Reshaping a minibinder for a glutathione S-transferase family protein

The target is a glutathione S-transferase family protein from Gammaproteobacteria, possibly a single domain of it: MDLSLYSAKGSNSSERVEWMLNFKGIPYERIEVSSDDLATTYRVMNPFGYVPSLLVDGLVFTESMAIAEYLEERFPTSPLLGQSLEEKTKIRSVCEYVNSSIHSPQNRTVLNFFRPDLDETSKRKVRGEWIMLCLDKLSQTLCNYTVYIIRLNLTKHHN

The starting binder has 63 residues in three helices: DLIDEILKIIDKQKKKTKDPIVTKILERYSEVLKKMKEESGGGNHHVSIAIFLVPDLLYYLFN

Here is the predicted structure of the unmutated complex.
Amino acid sequence: MDLSLYSAKGSNSSERVEWMLNFKGIPYERIEVSSDDLATTYRVMNPFGYVPSLLVDGLVFTESMAIAEYLEERFPTSPLLGQSLEEKTKIRSVCEYVNSSIHSPQNRTVLNFFRPDLDETSKRKVRGEWIMLCLDKLSQTLCNYTVYIIRLNLTKHHN
Amino acid sequence: DLIDEILKIIDKQKKKTKDPIVTKILERYSEVLKKMKEESGGGNHHVSIAIFLVPDLLYYLFN
């Protein structure tokens, strides 16, 4: 089985897939995609124009969360996304919050589109403020999951 | 342990930065990562969340 990961230095989404492959010990070829190629030749393979893309025996998979789900099912050793339906759902919920809510709205491409009036220092400040707000909410969500897991374990213990 | 290695990197970055906003973000990341490790009870679910969370920090720090 031939795995190729199209990646770019500085891409958080690409690093997510690289870290998962490395953690699971899955061999792959890393292919660096230049900024010029992202805008041109890369879009033939991935019209969304973002890294990563995982090439698996001629099939192209995109989006880091979708790729993570594929790798978890295809290579179930060293499981990362949980075992039970409930665990999987809670872990995926957090991962989707990080991807969709924390990163996407303060992505530099998005911020450049909506706030072209801001200089780099100001963009960095508003990005930081958004990240801090999201991390506060994430911290509270993790507390709620802990209470739920404790209650489940106490119920099982009494049974 | 991946979380412990990430925490060491965060501590190193806190010593390098003079920007108080970056310091606050690094501290909050550290707090969240420690909490995830404590609450996972030794399972791998904190690793998957860290795999999604930490690259965003690196993106912010260096981009």

The site mixes greasy and polar surfaces. Binder helix 3 lies across target W19, L80, C95 and V98, then reaches a polar region around target N12, R16, R108 and R124. Binder helix 2 follows the target stretch from G128 to T146, while helix 1 touches target W19. All structures here are predicted, and every verdict on binding is computed from them rather than measured. Each round starts from the best design so far, and changes always refer to binder residues.

Round 1. Our model estimates that Y29->R diminishes binding. The tyrosine on helix 2 rests against target L135, whereas the arginine variant cannot be placed reliably. A charge may be unwelcome beside that leucine, but there are no trustworthy new contacts to confirm this. The starting design stays.

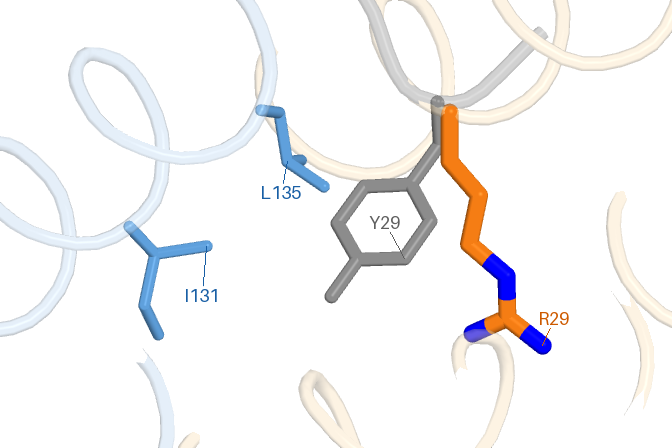
Y29->R near target I131 and L135, with the old side chain gray, the new one orange and target residues blue. The close-ups each come from a single predicted structure, whose polar contacts are dashed; the description keeps to bonds found in a majority of the models.

Round 2. In the variant with E31->K and H46->W, the binder's predicted hold on the target is stronger. Neither original residue has a steady partner. The tryptophan, in the loop before helix 3, now lies against target I91 and Y145, while the lysine only grazes target S139. Burying the large ring is the likelier explanation, although the changes are not tested separately. Both carry forward.

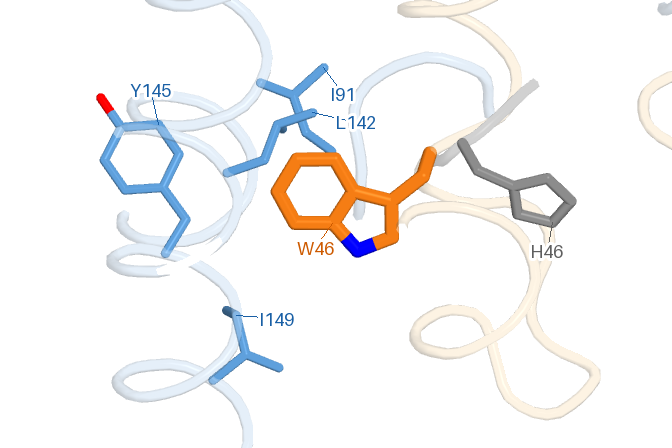
H46->W beside target I91, L142, Y145 and I149.

Round 3. We try I6->S, M36->V, L53->R and Y60->E; binding drops, per the model. The binder sits differently on the target. Position 6 loses target W19, position 53 leaves target V98 and L138 for polar partners, and position 60 keeps only a backbone hydrogen bond to target R124. Losing so much nonpolar contact probably outweighs the arginine's new salt bridge to target E15. All four are discarded.

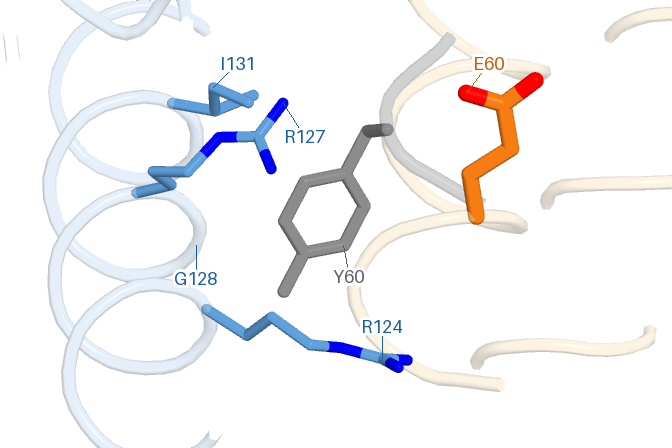
Y60->E near target R124, R127, G128 and I131.

Round 4. The model estimates that V32->W, F52->I, D56->G and Y59->S together weaken binding. On helix 3, F52 fills a pocket that includes target R16, M20, M65, C95 and V98; isoleucine reaches only the last two. Glycine at 56 gives up a salt bridge to target R16 and a hydrogen bond to target N12. An underfilled pocket is a plausible cause, though any of the four may contribute, and none is kept.

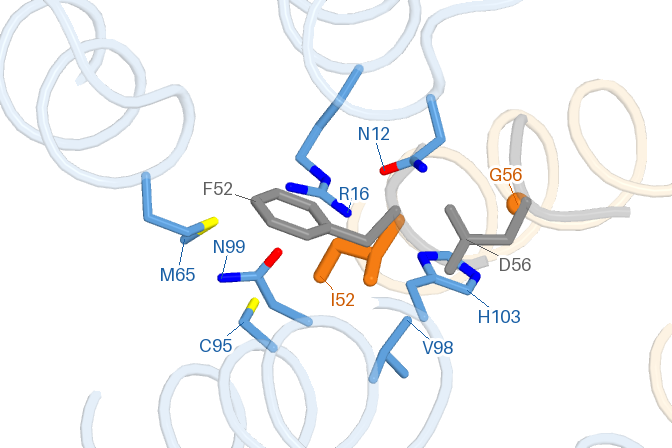
F52->I and D56->G among target N12, R16, M65, C95, V98 and H103.

Round 5. With E39->L, the binder's computed hold is stronger. Near the end of helix 2, glutamate touches only target T146, while leucine also reaches target L142 and Y145. This largely nonpolar patch appears to suit a hydrocarbon side chain better than a carboxylate, which is costly to remove from water. The leucine stays.

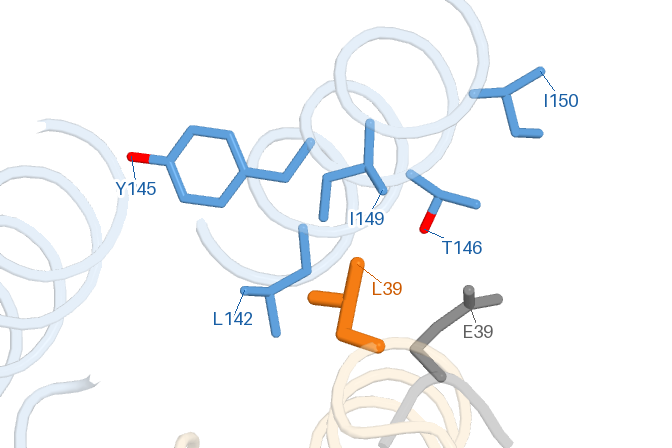
E39->L beside target L142, Y145 and T146.

Round 6. We try R28->K and S48->N; predicted binding falls. Lysine preserves the arginine's contacts from helix 2, including the salt bridge to target D136. On helix 3, asparagine hydrogen bonds to the backbone of target P79, where serine used that of target L80, and binder N44 and V47 lose contact with target F23. That local rearrangement could be the cost, but the contacts do not settle it. Neither change is adopted.

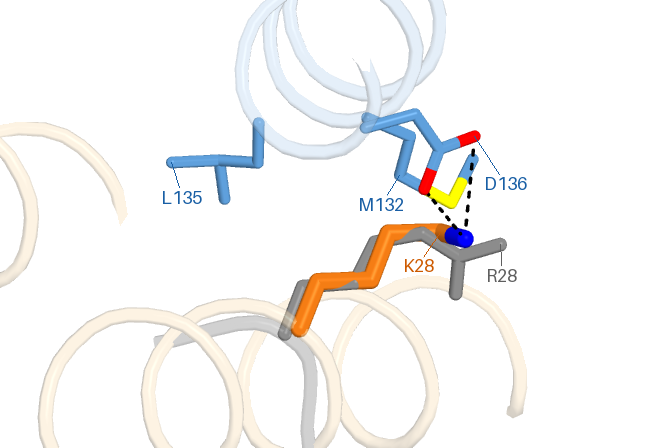
R28->K near target M132, L135 and D136.

Round 7. Our model estimates that R28->E reduces binding. Glutamate still lies against target M132 and L135, but it puts a negative charge next to target D136, the arginine's former salt bridge partner. Because this change comes alone, attraction turning into repulsion is a well-supported reading. The binder keeps R28.

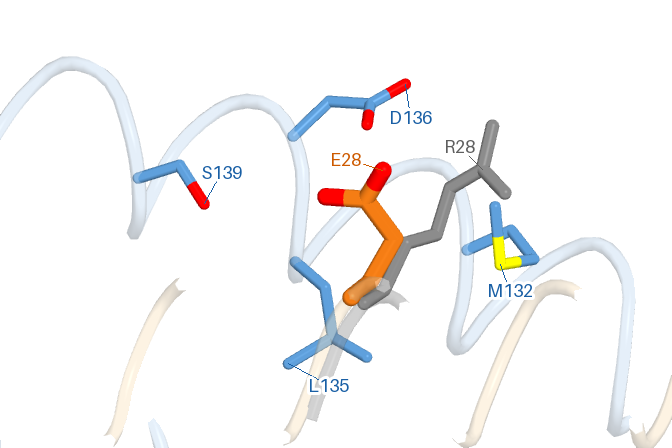
R28->E beside target M132, L135, D136 and S139.

Round 8. In the variant with S48->L and N63->Q, the modelled grip is stronger. Serine at 48 contacts only target L80, whereas leucine extends into a pocket of target M20, M65, A68, L80, L81, I91 and C95. At the binder's tail, position 63 hydrogen bonds to target R108 both before and after. Filling the greasy pocket probably more than repays the serine's lost hydrogen bond, though the glutamine may also help. Both join the best design so far.

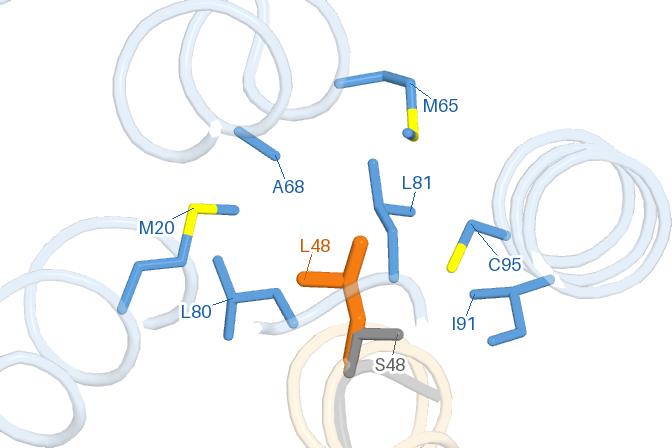
S48->L among target M20, M65, A68, L80, L81, I91 and C95.

Round 9. We try P55->A and L61->F; binding holds about steady, per the model. On helix 3, alanine exchanges the proline's packing against target N12 and E15 for a backbone hydrogen bond to N12 and contact with target W19. Position 61 hardly reaches target R124 with either side chain. Gains and losses seem to cancel, and the best design so far is unchanged.

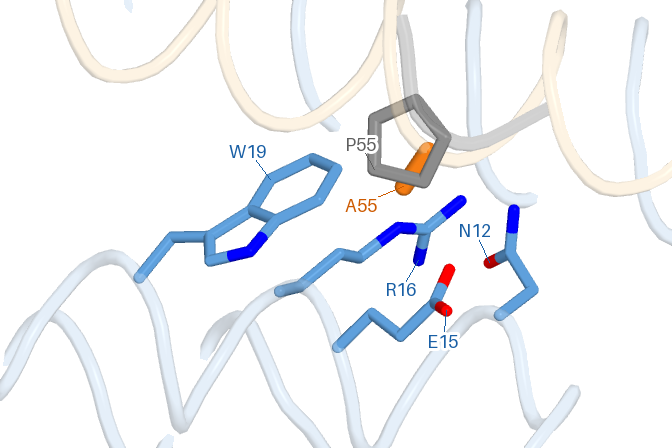
P55->A near target N12, E15, R16 and W19.

Round 10. The model estimates that I49->F leaves binding about the same. Isoleucine on helix 3 touches target I91, V94 and C95; the ring keeps V94 and reaches target V98, L138 and L142. Meanwhile, binder L53 loses target V98 and L138. The larger residue may simply take over surface that its neighbor already covered. It is not carried forward.

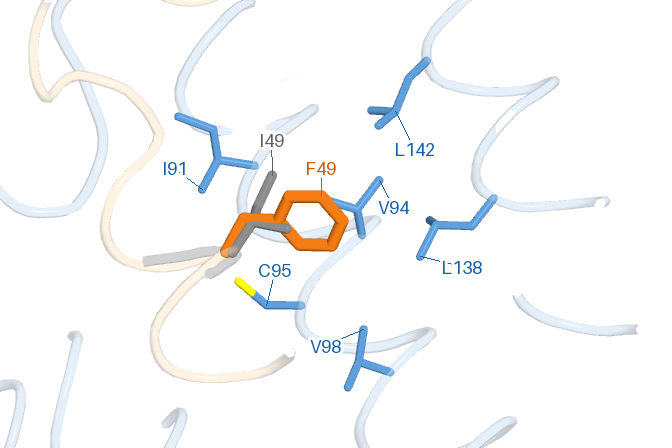
I49->F among target I91, V94, C95, V98, L138 and L142.

Round 11. In the D56->Q variant, the predicted hold is essentially unchanged. Glutamine loses the salt bridge to target R16 but retains the hydrogen bond to target N12, adds another to target Q106 and touches target I131. The charge here thus seems replaceable when other contacts compensate. Aspartate remains in place.

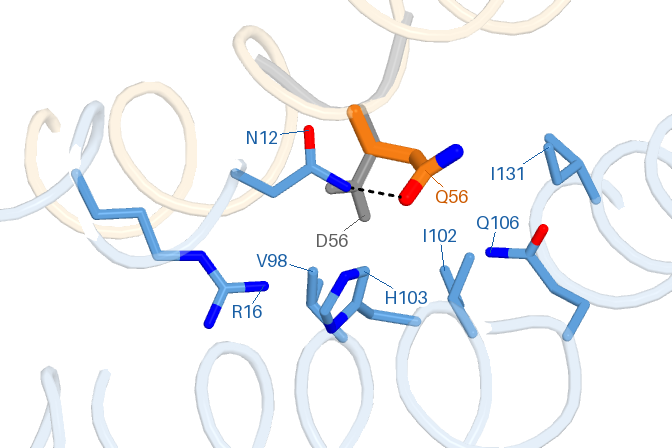
D56->Q near target N12, R16, H103, Q106 and I131.

Round 12. We try R28->L, K35->S, L48->Y and Y59->F; computed binding drops. Position 28 loses its salt bridge to target D136, and position 35 no longer reaches target C143. Tyrosine at 48 finds a hydrogen bond to target E69 but gives up target M20 and M65, while position 59 still touches target N12. Several of these losses could explain the result, and the whole set is rejected.

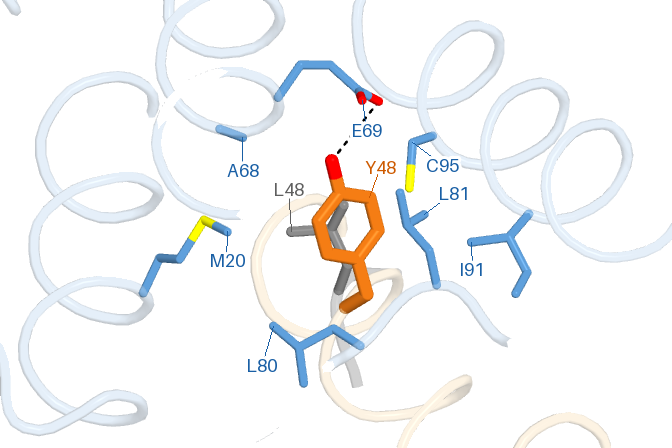
L48->Y among target A68, E69, L80, L81, I91 and C95.

Round 13. Our model estimates that K24->E, H45->R and L48->F diminish binding. Position 24 still meets target M132, and the loop arginine gains a salt bridge to target E87. Phenylalanine at 48 has the same partners as leucine, but nearby binder F52 loses target M20, V98 and N99 while gaining A68. The extra ring may crowd its neighbor, a reminder to look beyond the changed residue. None of the three is kept.

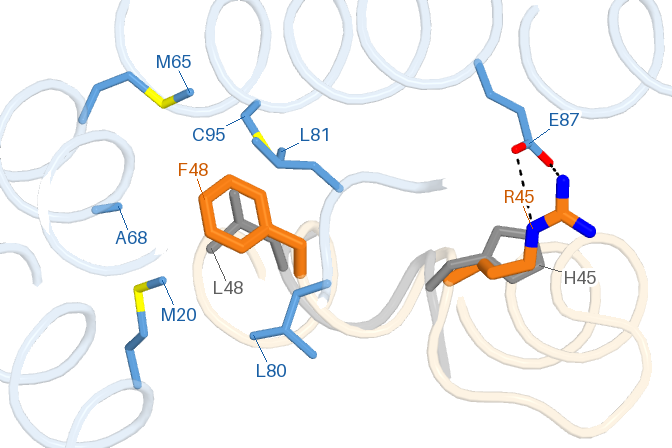
L48->F and H45->R near target M20, M65, L80, E87 and C95.

Round 14. With L2->F, I25->V, K35->L and Y60->F, the binder's predicted hold is stronger. Position 2 on helix 1, previously without a steady contact, now meets target W19. Leucine at 35 adds target S139 to L142 and C143, and valine at 25 keeps the same partners. Phenylalanine at 60 preserves the ring contacts but loses the tyrosine's hydrogen bond to the backbone of target R124. Broader nonpolar coverage may explain the shared gain. All four carry forward.

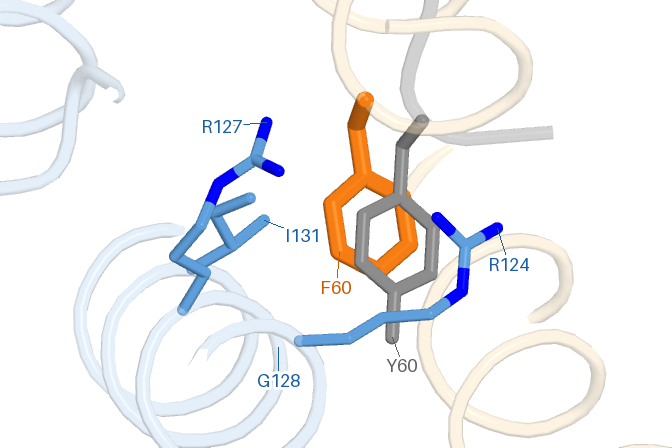
Y60->F beside target R124, R127, G128 and I131.

Round 15. We try H45->K and I49->V; modelled binding stays about level. The loop lysine forms a salt bridge with target E87 and touches target I91, while position 49 trades target I91 for C95. A salt bridge often yields little when both charges are already well solvated, which may be the case here. The best design so far stands.

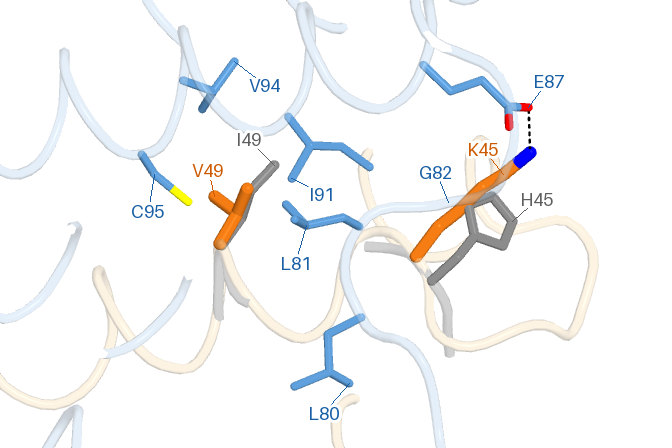
H45->K and I49->V near target G82, E87, I91, V94 and C95.

Round 16. The model estimates that I21->Y and Y29->V, both on helix 2, lower binding. The new tyrosine at 21 hydrogen bonds to target E129, but it and binder V25 are now out of contact with target G128. Valine at 29 scarcely reaches target L135, where the old ring rested. Looser packing along this helix probably outweighs the added bond, and both changes are dropped.

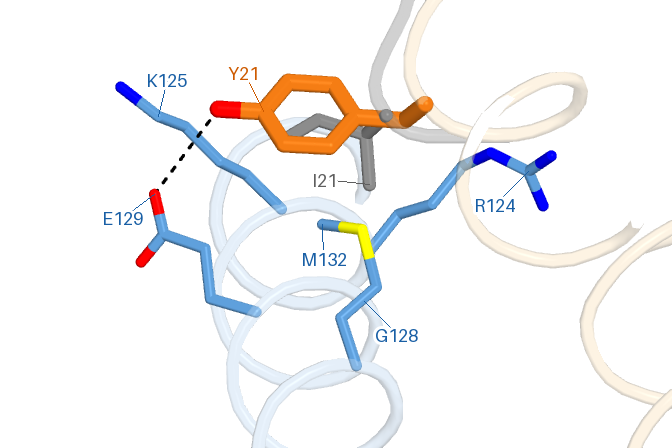
I21->Y beside target K125, G128, E129 and M132.

Round 17. In the variant with L48->F and P55->L, the computed hold is weaker. The ring at 48 gains target W19 but loses target M65, I91 and C95. Leucine at 55 makes a backbone hydrogen bond to target N12 yet loses target W19, as does binder F2. The added bulk may keep helix 3 from seating well, though either change could be responsible. Neither is retained.

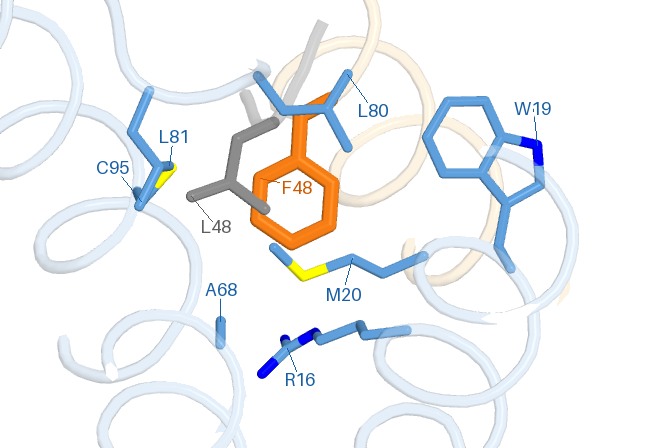
L48->F among target W19, M20, A68, L80, L81 and C95.

Round 18. We try I49->A, P55->T and L58->N; binding rises, per the model. Alanine only brushes target I91, V94 and C95, threonine keeps the proline's partners, and asparagine comes just within reach of target E15. Elsewhere, binder F2, Y29 and M36 gain target F23, I131 and L142, respectively. The local contacts do not explain the gain, although removing a proline may let helix 3 relax. All three are kept.

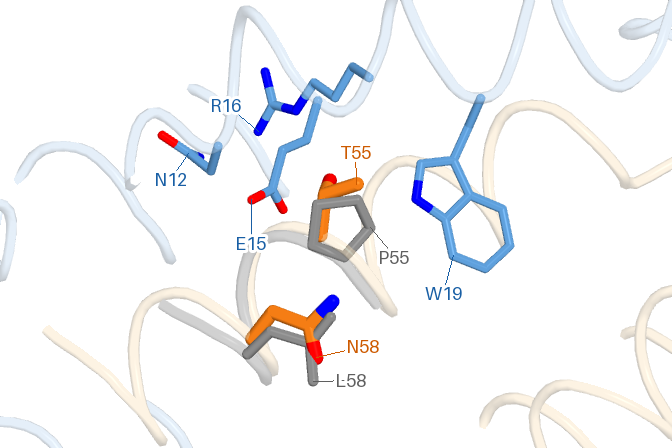
P55->T and L58->N near target N12, E15, R16 and W19.

The design from round 18 is the best overall, with a confidently modelled interface and far better predicted binding than the start: DFIDEILKIIDKQKKKTKDPIVTKVLERYSKVLKLMKELSGGGNHWVLAAIFLVTDLNYFLFQ

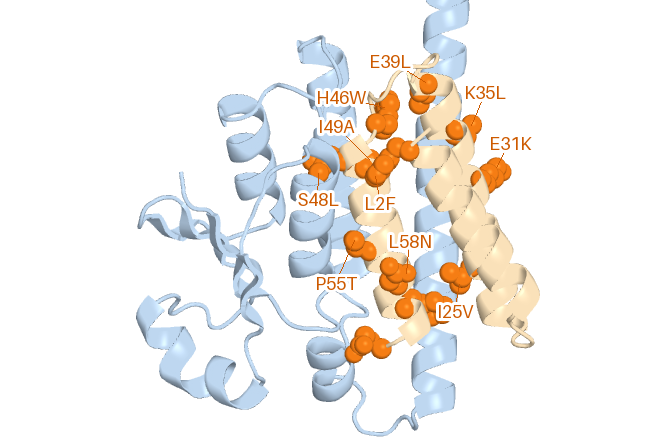
The final complex, with the target pale blue, the binder pale orange and side chains that differ from the start as orange spheres.

Against this target, the predictions favor a nonpolar core on binder helix 3. Leucine at 48 fits the pocket around target M65, A68 and L80, phenylalanine at 52 covers target C95 and V98, and an aromatic ring at 60 lies over target G128 and I131. Around that core, they favor tryptophan at 46, leucines at 35 and 39 facing target L142, tyrosine at 29 against target L135, and nonpolar residues at 2 and 6 beside target W19. Among the adopted changes, only E39->L is tested alone, so the others are supported as combinations.

The favored polar contacts are arginine at binder position 28, paired with target D136, and aspartate or glutamine at 56, hydrogen bonding to target N12. Binder position 49 tolerates nonpolar side chains of several sizes, and 55 accepts compact ones such as threonine. The predictions argue against a negative charge at 28 or arginine at 29. Less certainly, because other changes accompany them, they also disfavor aromatic rings at 48, a smaller residue at 52, and charges at 53 and 60.